# Shaping an antibody Fv against a phage tail assembly chaperone-like protein

The target is a phage tail assembly chaperone-like domain-containing protein from Sphaerotilaceae, or possibly one domain of it.

Target sequence: MNKTWLFYDAVSGVFRPGSMSLPDEQTVADNTPPGHVATDMDADPWTQRMDVATGLLVPYQRPAVLQVLDAPTARAKRDELLAACDWVVTRAYERGQPVPADWATYRQALRDWPSQPGWPDAPLPSPPPAP

Starting Fv: VH: EVQLVQSGAEVKKPGASVKVSCKASGYIFTFFRIYWVRQAPGQGLEWIGEIFPLLGIKNFNEKFKSRATLTVDTSTSTAYLELSSLRSEDTAVYYCARLYNSTYWGQGTLVTVSS VL: DIQMTQSPSSLSASVGDRVTITCKASQNVGNYLAWFQQKPGKAPKGLIRSANKLQSGVPSRFSGSGSGTDFTLTISSLQPEDFATYYCQQLYSKPLTFGQGTKVEIK

Modelled complex:
Amino acid sequence: MNKTWLFYDAVSGVFRPGSMSLPDEQTVADNTPPGHVATDMDADPWTQRMDVATGLLVPYQRPAVLQVLDAPTARAKRDELLAACDWVVTRAYERGQPVPADWATYRQALRDWPSQPGWPDAPLPSPPPAP
Amino acid sequence: EVQLVQSGAEVKKPGASVKVSCKASGYIFTFFRIYWVRQAPGQGLEWIGEIFPLLGIKNFNEKFKSRATLTVDTSTSTAYLELSSLRSEDTAVYYCARLYNSTYWGQGTLVTVSS
Amino acid sequence: DIQMTQSPSSLSASVGDRVTITCKASQNVGNYLAWFQQKPGKAPKGLIRSANKLQSGVPSRFSGSGSGTDFTLTISSLQPEDFATYYCQQLYSKPLTFGQGTKVEIK
Repeated sequence: MNKTWLFYDAVSGVFRPGSMSLPDEQTVADNTPPGHVATDMDADPWTQRMDVATGLLVPYQRPAVLQVLDAPTARAKRDELLAACDWVVTRAYERGQPVPADWATYRQALRDWPSQPGWPDAPLPSPPPAP
Repeated sequence: EVQLVQSGAEVKKPGASVKVSCKASGYIFTFFRIYWVRQAPGQGLEWIGEIFPLLGIKNFNEKFKSRATLTVDTSTSTAYLELSSLRSEDTAVYYCARLYNSTYWGQGTLVTVSS
Repeated sequence: DIQMTQSPSSLSASVGDRVTITCKASQNVGNYLAWFQQKPGKAPKGLIRSANKLQSGVPSRFSGSGSGTDFTLTISSLQPEDFATYYCQQLYSKPLTFGQGTKVEIK
């Protein structure tokens, strides 16, 4: 029977944002990232971290830069962000103008985001100011 | 299957020391803290301390800190509690356990301290 | 240190009864509370983790509720195998502390 496992950094106690459903101890060992510890604790990786000194879960504020969950969820977020700025392209087209360069760059960064080192944990591109 | 198997019962005189072992199997020994808890006859449960085998991090109940020693041998997946300067009130069943989330307890080790 | 006070210290009940046991923490412990069952001569057995989550293999007649300082263990229909002593434990801060226990006996 599978259990849900989380992985925290052995030094900082910060959880990776994703979880794994794994059947046995060997599979847990095989899937534990370097420098991490696996746990079956009932933790919320977005609002808690492991206090490695005490073994207790403590409140944790993830950095403002979004730490992306897993590849499917990261791709869904990327697609949402592209859709949210489709109007920039439509407006440029209706006016017979090129897409503003800063928005073209942003949209390309979103499309290239899955190719970044450390995906899906790579930093999320930031949008330019509204035109 | 997770198991915690403890050493056998001990009879000690006041002032002596006792060392209780707890052999773990069925899980990644270094990833989980081992807790030590005791129960005097007819009494409740009392936390002594714990050890995190991966990093050797130890935490103690202050009541026991001066007399308790917690160690691990990761090559045999075994944790040890040593309690020194024994008194008659240290007579209890001593348990090792994993206490948070999936809980597992050793069978207990009776330590009797008498003249 | 966080004191854990259970009520009642003992109770008598019949098979089929609904039993409630309370546990009061001297400080807010959030949901970091566990319940254990112990039968004479045996090691404790985990029942509830995180205040309200059943341990694997624990019958659904057991439930936990509460957060902060006031917690309840409920057995919805007492069975013969449920006559035991029950303990709460906080896992919020060190030292880890247990309630004094509640003995559930056959009426």

Numbering runs sequentially along each chain. Binder residues are marked VH or VL, and unmarked residues belong to the target.

The site combines hydrophobic side chains (W5, V37, M41), charged ones (K3, E25, D40, D42) and a stretch from V52 to L57 that offers backbone hydrogen bonds. CDR-H1 reaches the helix around A29, CDR-H2 meets V52 and A53, and CDR-H3 sits at D40 and M41. VL covers D42, Q48, L56 and L57.

All structures and outcomes here come from a structure prediction model, and real binding may differ. Each variant is compared with the working design, the best so far.

## 1. VH I57R, VH N101D and VL L91F

Predicted affinity decreases. In the starting design, VH I57 rests against V52 and A53, VH N101 hydrogen-bonds to the D40 backbone, and VL L91 grazes L56. An aspartate beside D40 may be repelled, but the variant has no reliable pose in which to check this.

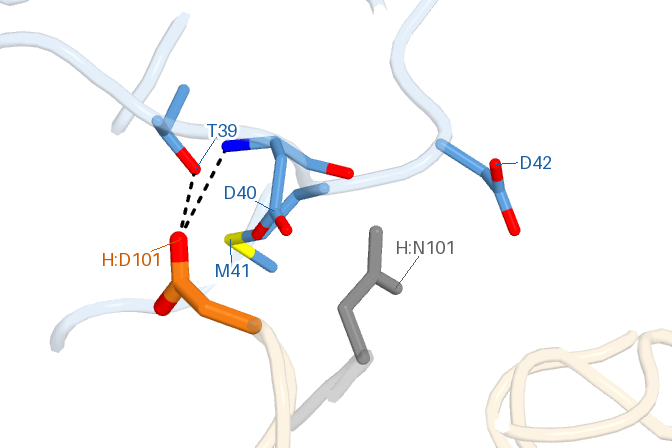
VH N101D beside target D40, M41 and D42, with the old side chain gray, the new one orange and the target residues blue. Here and below, any dashes link polar atoms that lie close in one sampled model; a bond that most other predictions lack is treated as absent in the text.

## 2. VH F32Q, VH N59R and VL Y92P

The predicted loss is large. These replacements remove the VH F32 ring from W5, the VH N59 amide that bonds to the A53 backbone, and a tyrosine near L56. Proline may also constrain CDR-L3, although the new arrangement is uncertain.

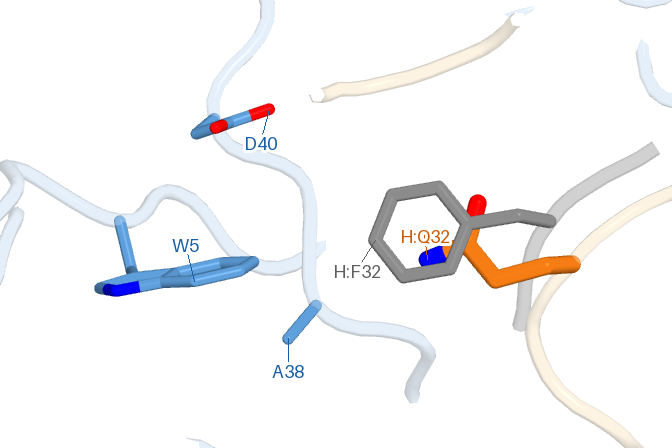
VH F32Q with target W5, A38 and D40.

## 3. VH F32H, VH Y100L, VH N101G and VL K94L

Predicted affinity increases greatly. VH H32 keeps a ring against W5, while VH L100 retains M41 and also reaches G55. VH G101 gives up the asparagine's bond to D40, but the neighbouring VH S102 backbone gains one, perhaps because glycine lets CDR-H3 settle differently. VL L94 trades a hydrogen bond to the T54 backbone for packing on T54 as well as L56, a plausible setting for a nonpolar side chain.

No single replacement can take the credit. All four enter the working design.

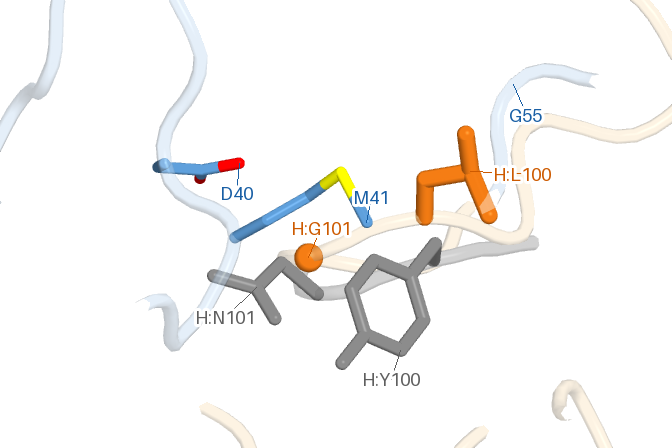
VH Y100L and VH N101G with target D40, M41 and G55, the earlier binder overlaid on the variant's pose.

## 4. VH L54N, VH L55M, VL R49Y and VL L96N

This set brings a large predicted loss. The three leucines only skim the target, whereas framework residue VL R49 forms a salt bridge with D42. Removing that positive charge is a likely contributor, though the variant cannot be placed with confidence.

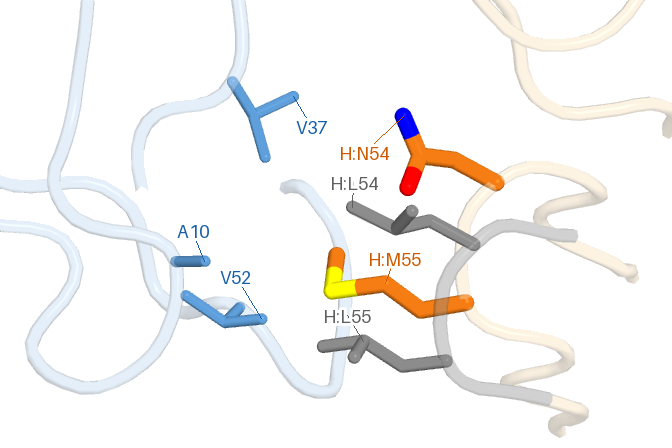
VH L55M and VH L54N near target A10, V37 and V52.

## 5. VH I28W, VH F31V, VL K53F and VL L91W

Here predicted affinity decreases. VH F31 spans T32, V37 and A38, but the shorter valine scarcely reaches the last two. VL F53 cannot keep the lysine's salt bridge to D42, and VH L100 leaves G55. VH W28 still meets A29, and VL W91 adds packing on M41 and L57, apparently too little to compensate.

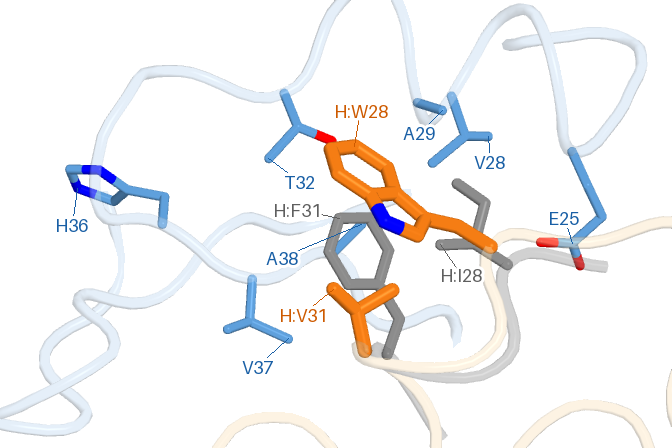
VH F31V and VH I28W with target A29, T32, V37 and A38.

## 6. VH F52L, VH L55A, VH L100Y and VL L94K

A large predicted loss follows. CDR-H2 gives up the VH F52 ring that covers V37 and V52, and the nearby VH L55 is shortened. The other two replacements remove leucines lying against M41 and L56. Poorer hydrophobic packing is a reasonable guess, with no dependable pose to support it.

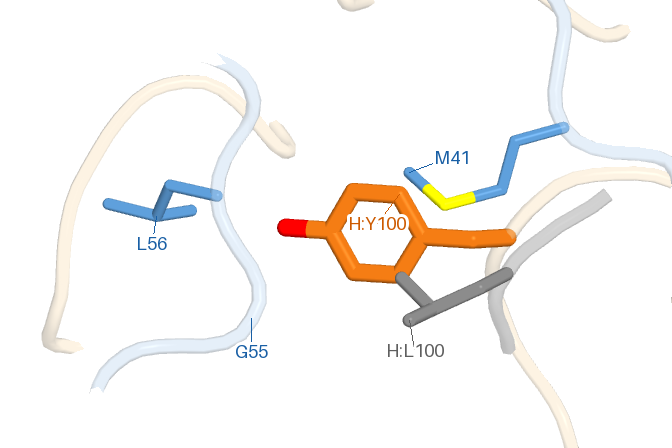
VH L100Y with target M41, G55 and L56.

## 7. VH I28M, VH G101A and VL Y32F

The result is a predicted loss. VH M28 stays on A29. VL F32 keeps L57 but lacks the hydroxyl that bonds to Q48. VH A101 packs against D40 and M41, yet VH S102 loses its backbone bond to D40 and VH L100 loses G55. Even a methyl group may be enough to shift this loop.

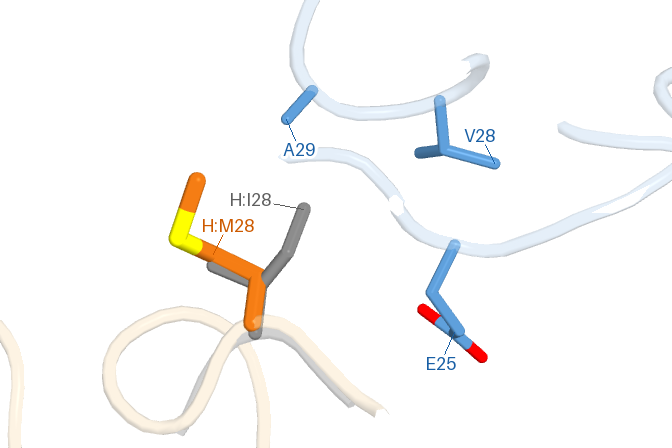
VH I28M beside target E25, V28 and A29.

## 8. VH N59S, VH S102G, VL S50G and VL L94D

Predicted affinity decreases sharply. The glycines remove hydroxyls that link VH S102 to K3 and D40, and VL S50 to D42. Serine at VH 59 may fall short of A53, and VL D94 puts a charge where leucine meets T54 and L56. Any of these could matter, as the model finds no convincing pose.

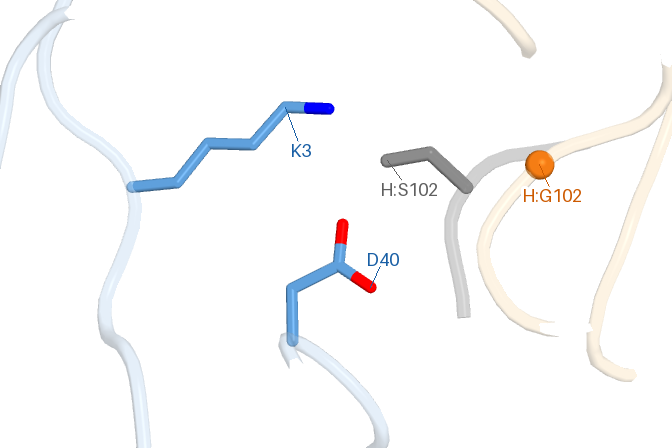
VH S102G with target K3 and D40.

## 9. VH H32F, VH F52L and VH L100Y

The predicted loss is again large. The outgoing side chains contact W5, V37 and M41 respectively, and the positions of their successors are unresolved. Variant 6 shares VH F52L and VH L100Y, which casts suspicion on the pair without separating them.

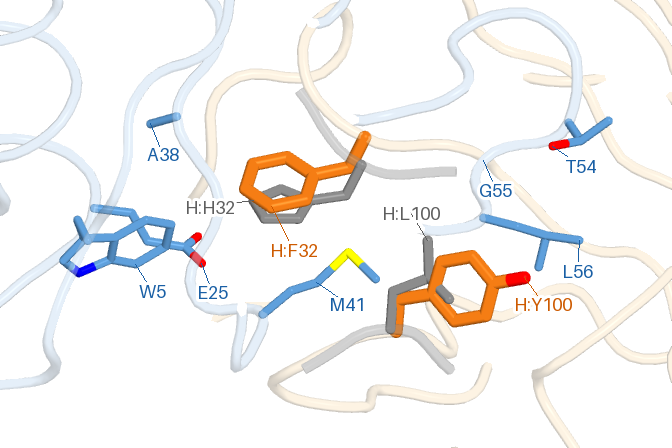
VH L100Y and VH H32F with target W5, M41 and G55.

## 10. VH H32F, VH L100H, VH G101N and VL L94K

Predicted affinity decreases greatly. VH F32 and VH H100 still meet W5 and M41, VH N101 hydrogen-bonds to D42 and the D40 backbone, and VL K94 regains its bond to T54. However, VH F52 loses V37, and VH S102 loses its backbone bond to D40. Extra side-chain hydrogen bonds need not improve the overall fit.

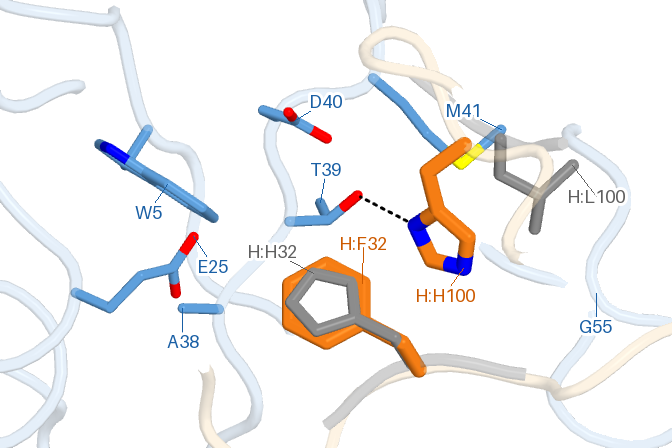
VH L100H and VH H32F near target W5, D40 and M41.

## 11. VH R33Y, VH T103S and VL N52T

This variant shows a large predicted loss. VH Y33 preserves the arginine's bond to the V52 backbone, adds one to the G55 backbone and packs against T54 and G55. VH R98 gains a salt bridge to D40. The other two replaced positions have no lasting target contact. These contacts do not explain the result.

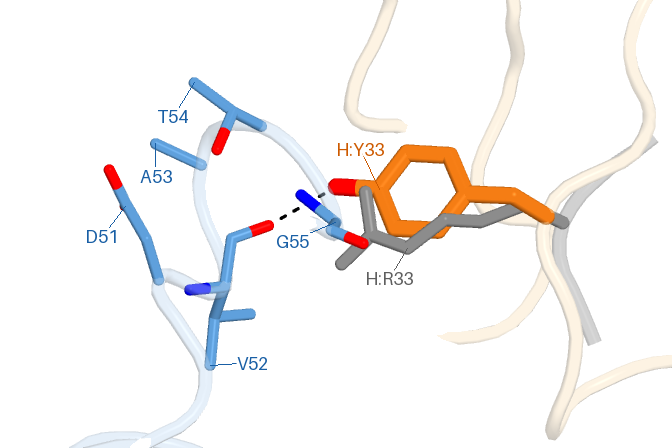
VH R33Y along target D51 to G55.

## 12. VH Y27N, VH H32L, VH L54V and VL S93V

Predicted affinity decreases steeply. CDR-H1 loses the VH Y27 ring on E25 and the VH H32 ring on W5, while VH L54 and VL S93 are only marginal contacts. The rings seem the likelier cause, but the variant's pose is too uncertain to tell.

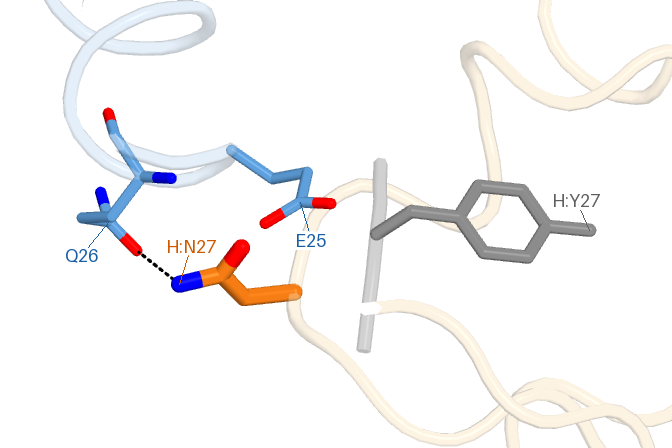
VH Y27N beside target E25 and Q26.

## 13. VH G101S, VH Y104H and VL N52H

The outcome is a predicted loss. VH S101 adds a hydrogen bond to D40, but the shorter VH H104 drops the tyrosine's bond to K3. VL 52 remains out of steady contact. CDR-H1 also appears to shift: VH I28 moves from A29 to E25, VH Y27 leaves E25, and VH F31 leaves T32.

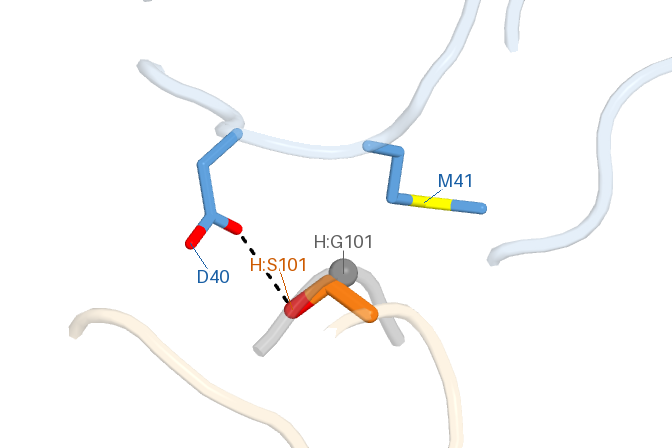
VH G101S with target D40 and M41.

## 14. VL G30N, VL K53R and VL L91G

Predicted affinity increases. VL R53 maintains the salt bridge to D42, VL N30 makes no stable contact, and VL G91, like the leucine, just brushes L56. The new interactions lie elsewhere: VH R98 forms a salt bridge with D40, and VL R49 bonds to the D40 backbone, although VH L100 loses G55.

Less bulk at VL 91 or arginine's broader charged group may help the Fv settle against the acidic loop. All three replacements join the working design.

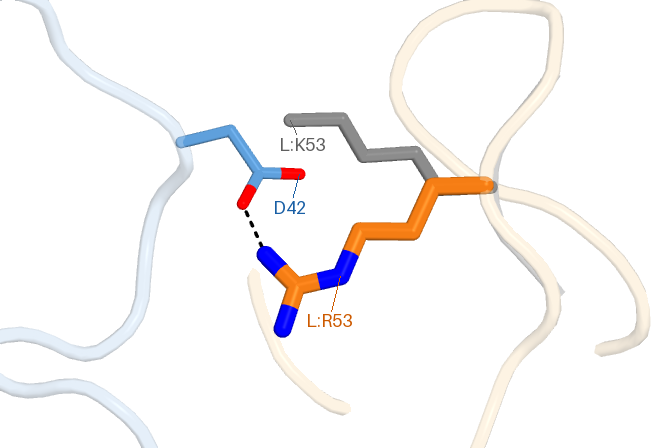
VL K53R beside target D42.

## 15. VH E50R, VH L55I and VL L94N

A large predicted loss results. VH E50 lies at the fringe of A53 and T54, and VH L55 at that of A10 and V52. Reversing the charge at VH 50 or removing the VL L94 packing on T54 and L56 could be responsible, but no trustworthy pose emerges.

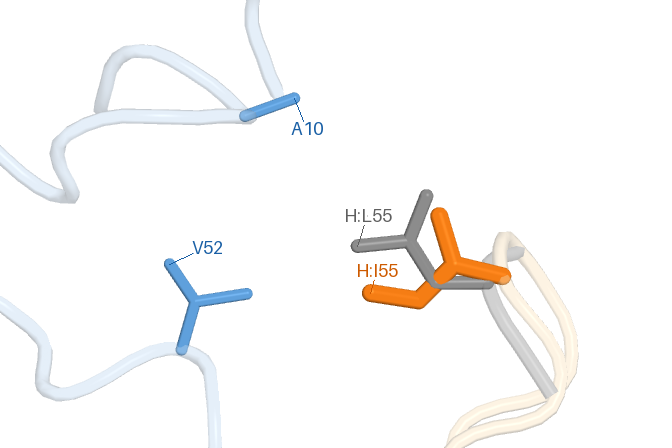
VH L55I near target A10 and V52, the variant overlaid on the earlier design's pose.

## 16. VH I57L, VH Y104D, VL R53N and VL G91P

Predicted affinity decreases. VH L57 keeps V52 but loses A53, and VH D104 no longer engages K3, despite its complementary charge. VL N53 offers D42 a neutral hydrogen bond in place of a salt bridge. VL P91 stays peripheral, while VH R98 loses its bridge to D40 and VL Y32 comes off L57. Weaker charge pairing probably contributes.

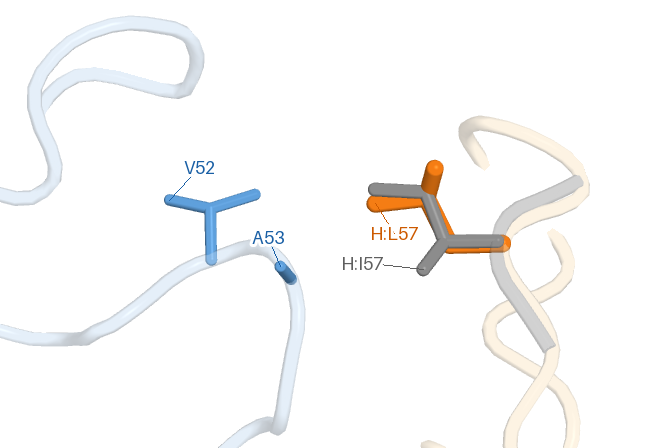
VH I57L with target V52 and A53.

## 17. VH H32Y, VH L100H, VL R53K and VL L94K

The predicted loss is large. The bulkier VH Y32 hardly contacts W5, and VL K53 meets D42 without a salt bridge. VH H100 retains M41, and VL K94 again bonds to the T54 backbone. The wider interface seems to loosen: VH I28 loses its backbone bond to E25, VH F52 its packing on V37, and VH R98 its bridge to D40.

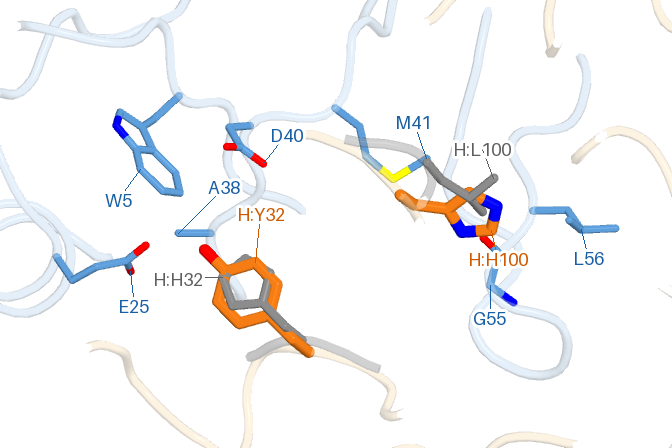
VH L100H and VH H32Y with target W5, E25, D40 and M41.

## The final design and what the target wants

Variant 14 is the best overall, with a confidently modelled interface and a large predicted gain over the start. It carries VH F32H, VH Y100L and VH N101G, together with VL G30N, VL K53R, VL L91G and VL K94L.

Final Fv: VH: EVQLVQSGAEVKKPGASVKVSCKASGYIFTFHRIYWVRQAPGQGLEWIGEIFPLLGIKNFNEKFKSRATLTVDTSTSTAYLELSSLRSEDTAVYYCARLLGSTYWGQGTLVTVSS VL: DIQMTQSPSSLSASVGDRVTITCKASQNVNNYLAWFQQKPGKAPKGLIRSANRLQSGVPSRFSGSGSGTDFTLTISSLQPEDFATYYCQQGYSLPLTFGQGTKVEIK

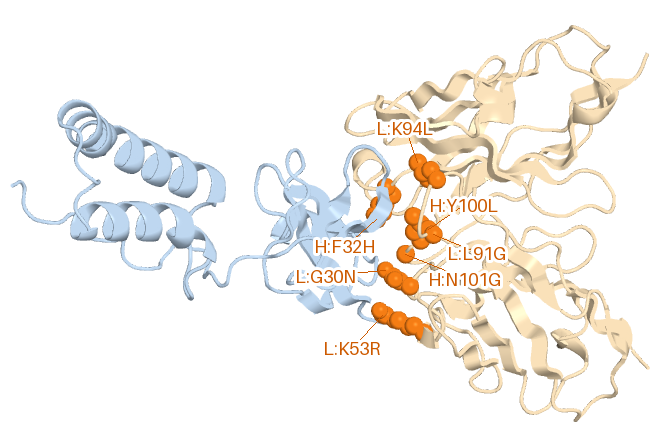
The final complex, with the target pale blue, the binder pale orange and side chains that differ from the start as orange spheres.

Because the replacements always come in groups, preferences at single positions are inferences. Around D40 and D42, the predictions favor positive charge at VH R98, VL R49 and VL R53, supported by hydroxyls at VH S102 and VL S50. Tyrosines at VH 104 and VL 32 supply hydrogen bonds to K3 and Q48.

On the hydrophobic surfaces, they favor phenylalanines at VH 31 and VH 52 around V37, histidine at VH 32 against W5, and leucines at VH 100 and VL 94 against M41 and L56. VH R33, VH I57 and VH N59 hold the loop at V52 and A53. Glycine appears to suit VH 101 and VL 91, perhaps by letting other residues make their contacts.

The predictions disfavor rings at VH 100, polar or charged side chains at VL 94, added bulk at VH 101, and removal of the CDR-H1 rings or of the positive charges facing D42.